# Nanobody substitutions against a ribosomal subunit interface protein

The target is a ribosomal subunit interface protein from Candidatus Paceibacterota, possibly a single domain of it.

Target sequence: MNILVHAKNGEATKALRSFIKNQIKKVEKLGVPIRQVQVFLENIARKDSDPHRASVVVDVEVAGKKKVSVRSRAYDLYQAVVDASQDVLRQVRKQKEKNLTNTRKQQREIFRETEE

Starting nanobody sequence: QVQLQESGGGLVQAGGSLRLSCAASGGTDDLYIMAWFRQAPGKAREFAAGIFVPDGRTDYEDSVKGRFTISRDNAKNTMYLQMNSLKPEDTAVYYCAAIKFGRPPIWRELERYDYWGKGTQVTVSS

Modelled complex:
């Protein structure tokens, strides 16, 4: 799995990059064929108490499926990464479940048509 | 929910050392800040030391700086407080506390902490 982290002003420290990798592992545990994950970091100079001072966009490319893209804003980049990864996890899981339902429908229709 | 359990408290003579442990369990994936607070007899519960879980940064109250060291084992979800050069004034119940992601990152404010252990007694005799 290829993870690209983009930042304008050095926000992507070694610690934050490791943290992002660990958060993305949770999505990998779904067992879907992830080709690429892109993470875009932006830190806005505001007060520490501002819940929107950090922004993260996570783009996930799953083989044979539409890209999943999520934006989250939070108090800091670590919080924004957590929020974005949870939303990505939810959306990828939903996409996986939809495909399983459609496959079972098609198999039932084929089986029905081949029986007398 | 997160459950916190302290251990390592006890009776020690002035100048001695103790190591406190705080084991975290139950939904520990999104721990943000962990801290030790202490409450001396007749006093308010006060911040002693804290650690930022994602990158290991630490913060210490002035009276323990240089004597106490906070650390965390990420694999065991266990936080430690190494207390050296103990003084009778360090006698207190020591509480482990935690903040999950989604809260403002204000380390020293007791009301910011959602999860608390039951506490462990540290008594330093002269």
């Amino acid at each position: 799995m290829n993870i690209l982290v983009h930042a304008k002003n050095g926000e992507a420290t070694k610690a934050l990059r490791s943290f992002i990798k660990n958060q993305i592992k949770k999505v990998e545990k779904l067992g879907v064929p992830i080709r690429q994950v892109q993470v875009f970091l932006e830190n806005i100079a505001r007060k520490d108490s501002d819940p929107h001072r950090a922004s993260v966009v996570v783009d996930v490319e799953v083989a044979g499926k539409k890209k999943v893209s999520v934006r989250s804003r939070a108090y800091d980049l670590y919080q924004a990464v957590v929020d974005a990864s949870q939303d990505v996890l939810r959306q990828v899981r939903k996409q996986k479940e939809k495909n399983l339902t459609n496959t079972r429908k098609q198999q039932r229709e084929i089986f029905r048509e081949t029986e007398e | 929910q997160v459950q916190l359990q302290e251990s390592g408290g006890g009776l020690v003579q002035a100048g001695g050392s103790l190591r406190l442990s705080c084991a975290a369990s139950g939904g520990t994936d999104d721990l943000y800040i962990m801290a030790w607070f202490r409450q001396a007899p007749g006093k308010a519960r006060e911040f002693a030391a804290g650690i930022f879980v994602p990158d290991g940064r630490t913060d210490y109250e002035d009276s323990v700086k240089g004597r106490f060291t906070i650390s965390r084992d990420n694999a065991k979800n266990t936080m430690y407080l190494q207390m050296n050069s103990l003084k009778p004034e360090d006698t207190a119940v020591y509480y482990c506390a935690a903040i999950k992601f989604g809260r403002p990152p204000i380390w020293r404010e007791l009301e910011r902490y959602d999860y608390w252990g039951k506490g462990t007694q540290v008594t330093v005799s002269s």

Numbering runs sequentially along each chain and follows no antibody scheme. All structures and binding outcomes here are computed, not measured.

The site is mostly helical, taking in the target's Ala15, Phe19, Gln23, Lys26, Tyr78, Gln79 and Val82, with Tyr75 in a loop. At the start, the nanobody's CDR1 Tyr32 touches and hydrogen-bonds to target Asp76. In CDR2, Phe52, Pro54 and Asp55 rest against target Tyr78, and Pro54 also meets Phe19. In CDR3, Phe101 contacts target Phe19, Tyr78, Gln79 and Val82, the Gly102 backbone hydrogen-bonds to Gln79, and Pro104 and Pro105 lie against Tyr75.

Every substitution is made in the nanobody, on the baseline: the best design so far.

## 1. Positions 30, 32, 54 and 55

This mutant changes aspartate 30 to histidine, tyrosine 32 to arginine, proline 54 to leucine and aspartate 55 to methionine. Modelled with the target, it is seemingly a weaker binder. It has no reliable placement, so new contacts cannot be read. Three of the replaced residues touch target Asp76, Phe19 or Tyr78 in the baseline, and their effects cannot be separated.

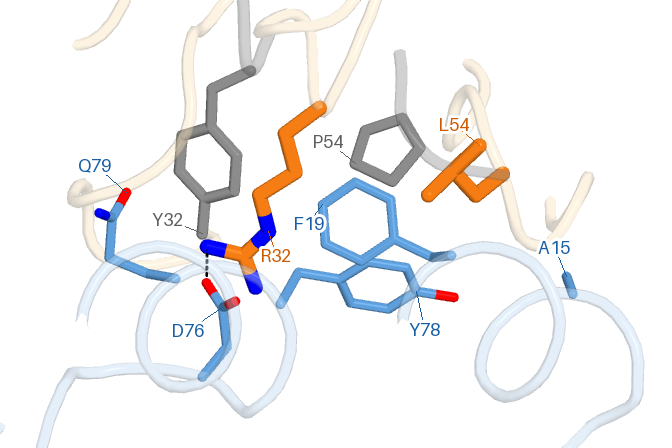
Tyrosine 32 to arginine and proline 54 to leucine near target Phe19, Asp76 and Tyr78, with old side chains gray, new ones orange and target residues blue. The close-ups each come from a single predicted structure, whose polar contacts are dashed; some don't hold up in repeat predictions, and the text doesn't count them.

## 2. Positions 30, 101, 102 and 104

Aspartate 30 to glycine, phenylalanine 101 to methionine, glycine 102 to aspartate and proline 104 to valine together give a predicted loss of affinity. The pose becomes uncertain. The CDR3 substitutions remove an aromatic ring, add a charge beside target Gln79 and replace a proline lying on target Tyr75. Any of them could contribute.

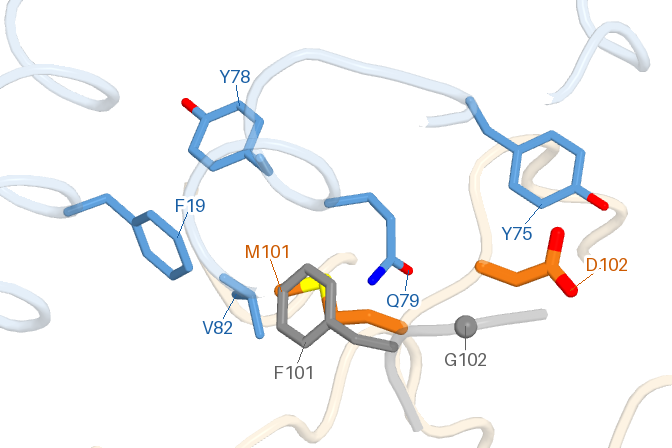
Phenylalanine 101 to methionine and glycine 102 to aspartate, overlaid on the baseline pose near target Phe19, Tyr78, Gln79 and Val82.

## 3. Positions 30, 32, 54 and 55

Scoring aspartate 30 to tyrosine, tyrosine 32 to arginine, proline 54 to leucine and aspartate 55 to glutamate suggests poorer binding. Again no dependable pose emerges. Keeping an acid at position 55, beside target Tyr78, does not rescue the substitutions shared with mutant 1.

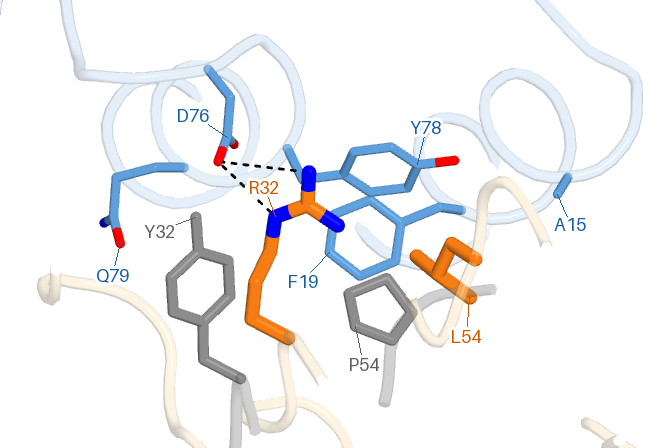
Proline 54 to leucine and tyrosine 32 to arginine near target Phe19, Asp76 and Tyr78.

## 4. Position 54

Binding after proline 54 to isoleucine is predicted to be weaker. The proline sits against target Phe19 and Tyr78, whereas the mutant cannot be placed with confidence. Since isoleucine is also nonpolar, proline's compact ring or its hold on the CDR2 backbone probably matters.

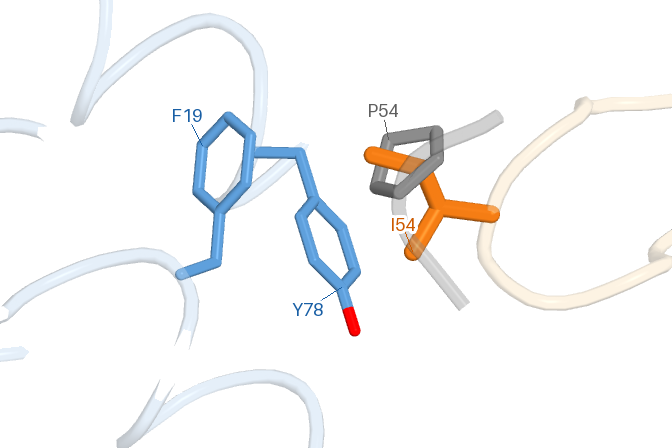
Proline 54 to isoleucine beside target Phe19 and Tyr78.

## 5. Position 32

The tyrosine 32 to histidine mutant appears to bind less well in the model, and its pose is unresolved. Histidine is shorter and may not reproduce tyrosine's hydrogen bond and packing with target Asp76, which this baseline seems to need.

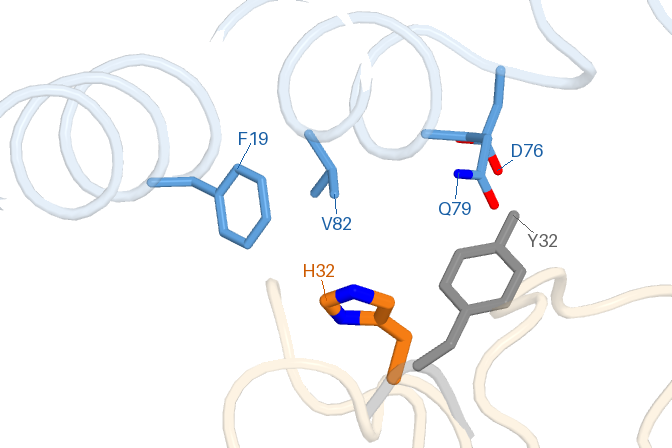
Tyrosine 32 to histidine, overlaid on the baseline pose near target Phe19, Asp76 and Gln79.

## 6. Position 112

Arginine 112 to glutamate leaves predicted affinity about level, so the baseline stays. This CDR3 arginine has no lasting target contact, which fits the indifference to charge reversal. The mutant's pose is uncertain, however, so the evidence is limited.

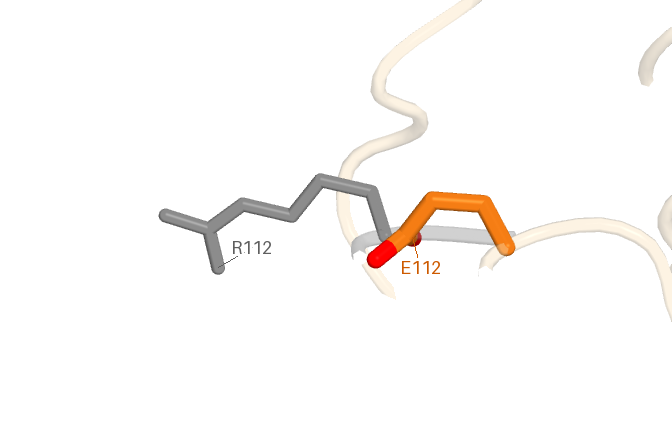
Arginine 112 to glutamate, with no target residue close enough to draw.

## 7. Position 30

Scoring aspartate 30 to asparagine suggests better binding, and this mutant becomes the baseline. The substitution removes a CDR1 charge at nearly constant size. Neither residue holds a steady contact with the target, so the contacts do not explain the gain.

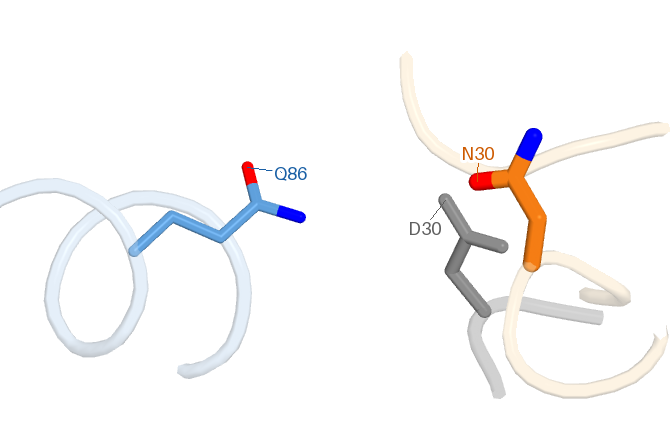
Aspartate 30 to asparagine near target Gln86.

## 8. Positions 32, 54, 55 and 57

With tyrosine 32 to histidine, proline 54 to leucine, aspartate 55 to asparagine and arginine 57 to lysine, binding is predicted to be far weaker. No trustworthy pose remains. Arg57 has no stable contact to lose, while the other three meet target Asp76, Phe19 or Tyr78. Mutants 4 and 5 make positions 54 and 32 plausible contributors.

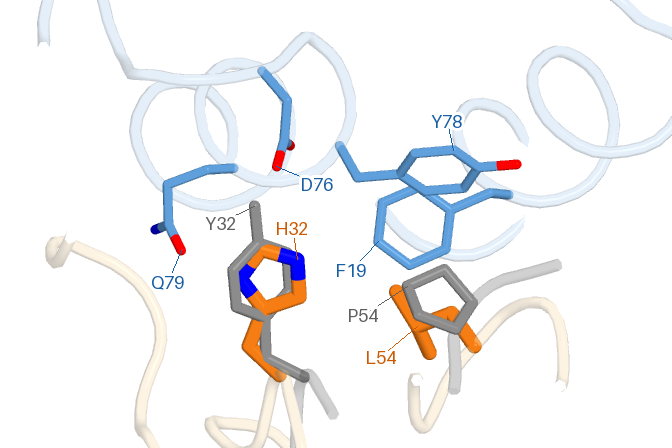
Proline 54 to leucine and tyrosine 32 to histidine near target Phe19, Asp76 and Tyr78.

## 9. Position 32

The tyrosine 32 to arginine mutant, modelled in the complex, looks a much weaker binder. Arginine could in principle pair with target Asp76, but no settled pose supports that. In this baseline, a flexible cation apparently cannot replace tyrosine's ring and hydrogen bond.

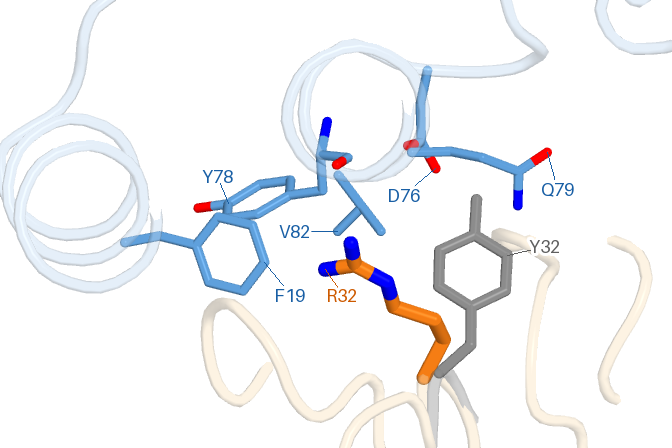
Tyrosine 32 to arginine, overlaid on the baseline pose near target Phe19, Asp76 and Gln79.

## 10. Positions 30, 104, 106 and 112

Asparagine 30 to glutamate, proline 104 to glycine, isoleucine 106 to glycine and arginine 112 to lysine bring a predicted affinity gain. All four carry forward into the baseline.

Gly104 only grazes target Tyr75, where proline lay against it, and the other three positions make no steady contact before or after. The unchanged nanobody Asp29, however, gains a salt bridge to target Lys26. Two new glycines may loosen CDR3 and let the nanobody settle differently, but no single substitution can take the credit.

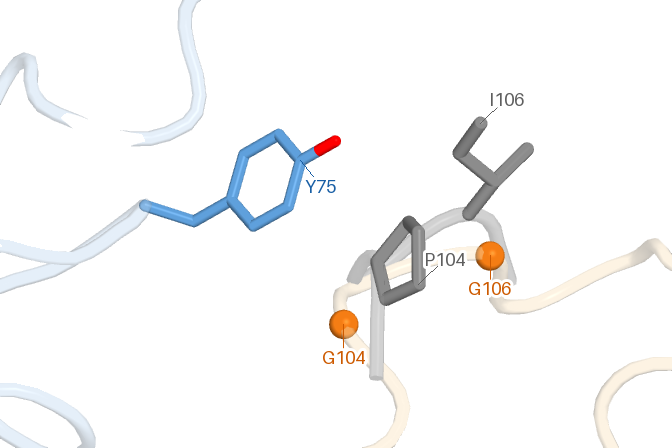
Proline 104 to glycine and isoleucine 106 to glycine near target Tyr75.

## 11. Position 32

Scoring tyrosine 32 to arginine on this baseline suggests better binding, and the substitution is kept. The contacts with target Asp76 disappear, and Arg32 merely brushes target Tyr75. Meanwhile the nanobody's Gly104 gains a backbone hydrogen bond to Tyr75.

The same substitution is strongly unfavorable in mutant 9, so its effect depends on the four intervening changes. Possibly, with glycine at 104, giving up the tyrosine lets CDR3 form a bond that outweighs the lost contacts.

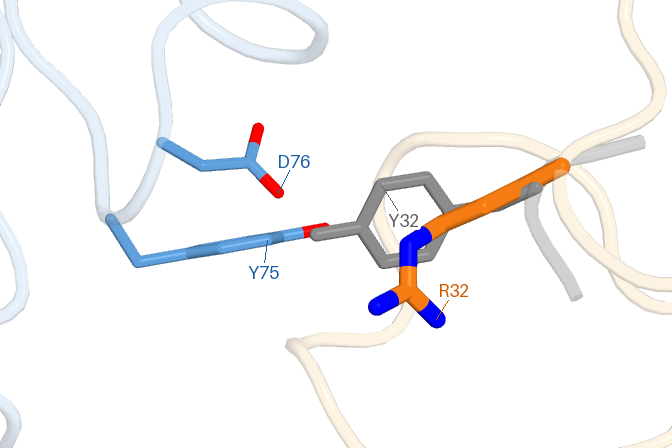
Tyrosine 32 to arginine beside target Tyr75 and Asp76.

## 12. Position 103

Binding after arginine 103 to lysine is expected to be about the same, and Arg103 stays. Both side chains are positive and neither engages the target consistently, although neighboring CDR3 residues do.

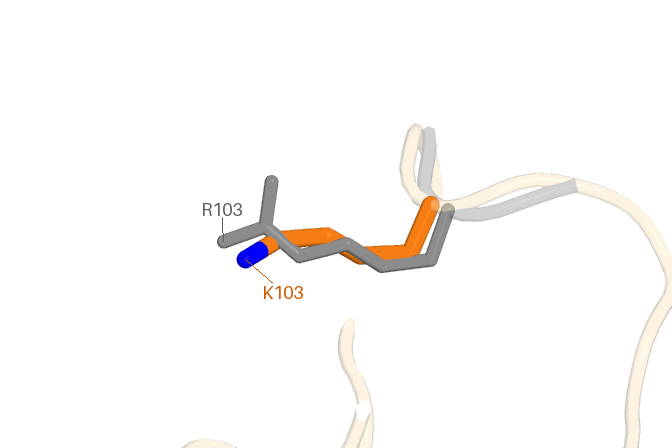
Arginine 103 to lysine, with no target residue near enough to show.

## 13. Position 101

The phenylalanine 101 to proline mutant is modelled as a far weaker binder, with no reliable pose. Phenylalanine spans target Phe19, Tyr78, Gln79 and Val82. Proline probably cannot cover this largely nonpolar patch, and it also constrains the backbone.

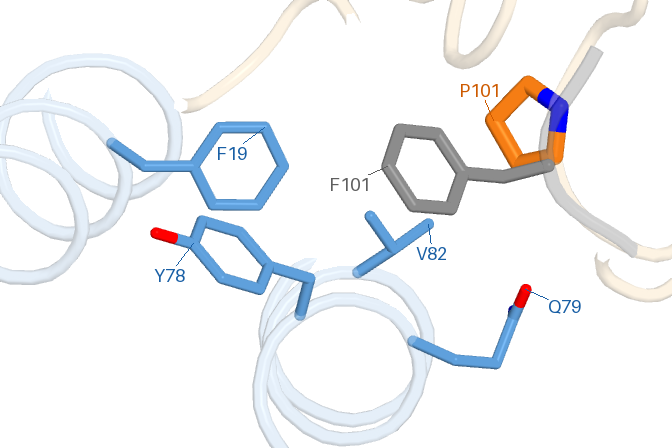
Phenylalanine 101 to proline, overlaid on the baseline pose near target Phe19, Tyr78, Gln79 and Val82.

## 14. Position 101

Phenylalanine 101 to glycine gives a large predicted loss of affinity and an uncertain placement. Glycine offers no side chain to the same patch. Since rigid proline and flexible glycine both fare badly, the missing aromatic bulk is the likely common cause.

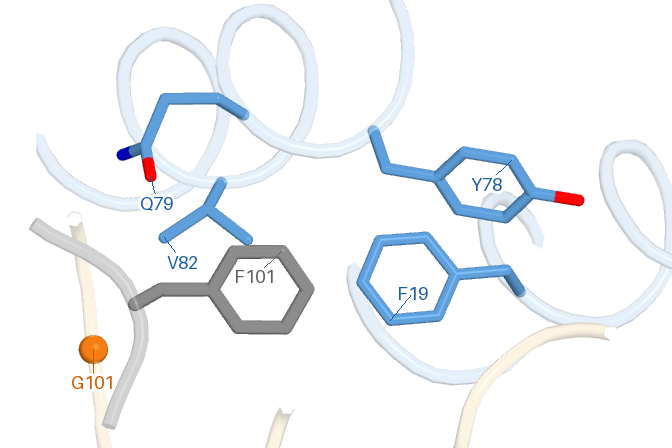
Phenylalanine 101 to glycine, overlaid on the baseline pose among target Phe19, Tyr78, Gln79 and Val82.

## 15. Position 104

Scoring glycine 104 to proline suggests much poorer binding. The restored proline lies against target Tyr75, as does nanobody Arg32, and the Arg103 backbone now hydrogen-bonds to that tyrosine. Yet position 104 loses its own backbone bond. Proline lacks an amide hydrogen and stiffens the loop, so this background seemingly depends on glycine's geometry more than on added contacts.

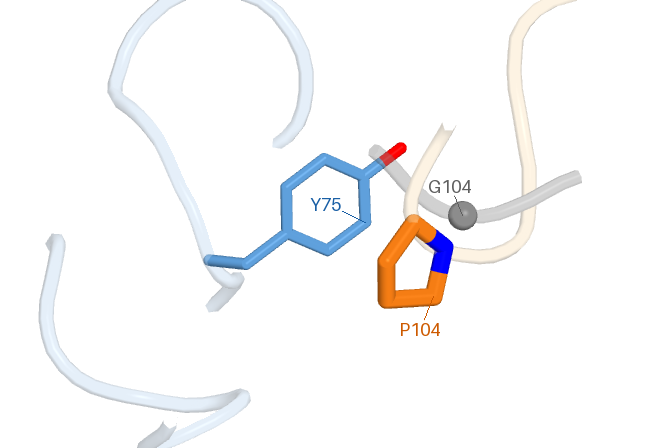
Glycine 104 to proline beside target Tyr75.

## 16. Position 102

Binding after glycine 102 to serine is predicted to be far weaker, and the pose becomes unclear. The glycine backbone hydrogen-bonds to target Gln79. Even a small side chain may crowd this approach or disfavor the required turn, which would also fit the aspartate in mutant 2.

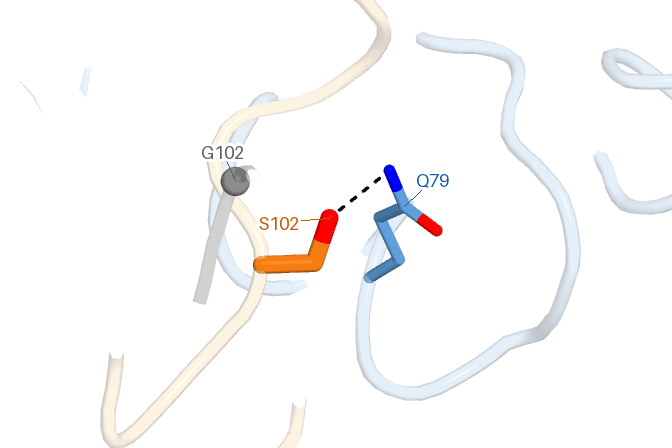
Glycine 102 to serine beside target Gln79.

## The resulting design

The best design is mutant 11, predicted to bind far better than the start, with a moderately confident interface. It carries aspartate 30 to glutamate, tyrosine 32 to arginine, proline 104 to glycine, isoleucine 106 to glycine and arginine 112 to lysine. In its final model, Glu30 joins Asp29 in pairing with target Lys26.

Final nanobody sequence: QVQLQESGGGLVQAGGSLRLSCAASGGTDELRIMAWFRQAPGKAREFAAGIFVPDGRTDYEDSVKGRFTISRDNAKNTMYLQMNSLKPEDTAVYYCAAIKFGRGPGWRELEKYDYWGKGTQVTVSS

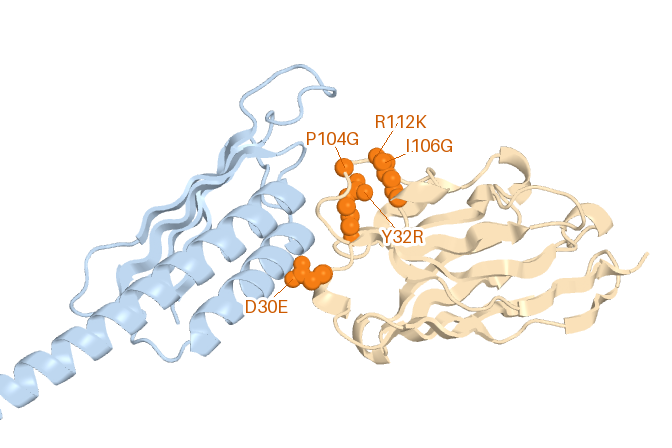
The whole final complex, with the target pale blue, the nanobody pale orange and side chains that differ from the start as orange spheres.

## What the target wants

The predictions favor a large aromatic residue at nanobody position 101, covering target Phe19, Tyr78, Gln79 and Val82, and a proline at 54 against Phe19 and Tyr78. They favor glycines at 102 and 104, whose backbones bond to target Gln79 and Tyr75. Nanobody Phe52 and Pro105 add contacts with Tyr78 and Tyr75, though neither is varied here. Acids at 29 and 30 complement target Lys26.

Arginine at 32 is favored only in the background with Glu30, Gly104, Gly106 and Lys112, while positions 103 and 112 appear tolerant. The models argue against shrinking Phe101, replacing Pro54 with a branched side chain, adding a side chain at 102, or restoring proline at 104 in the final design.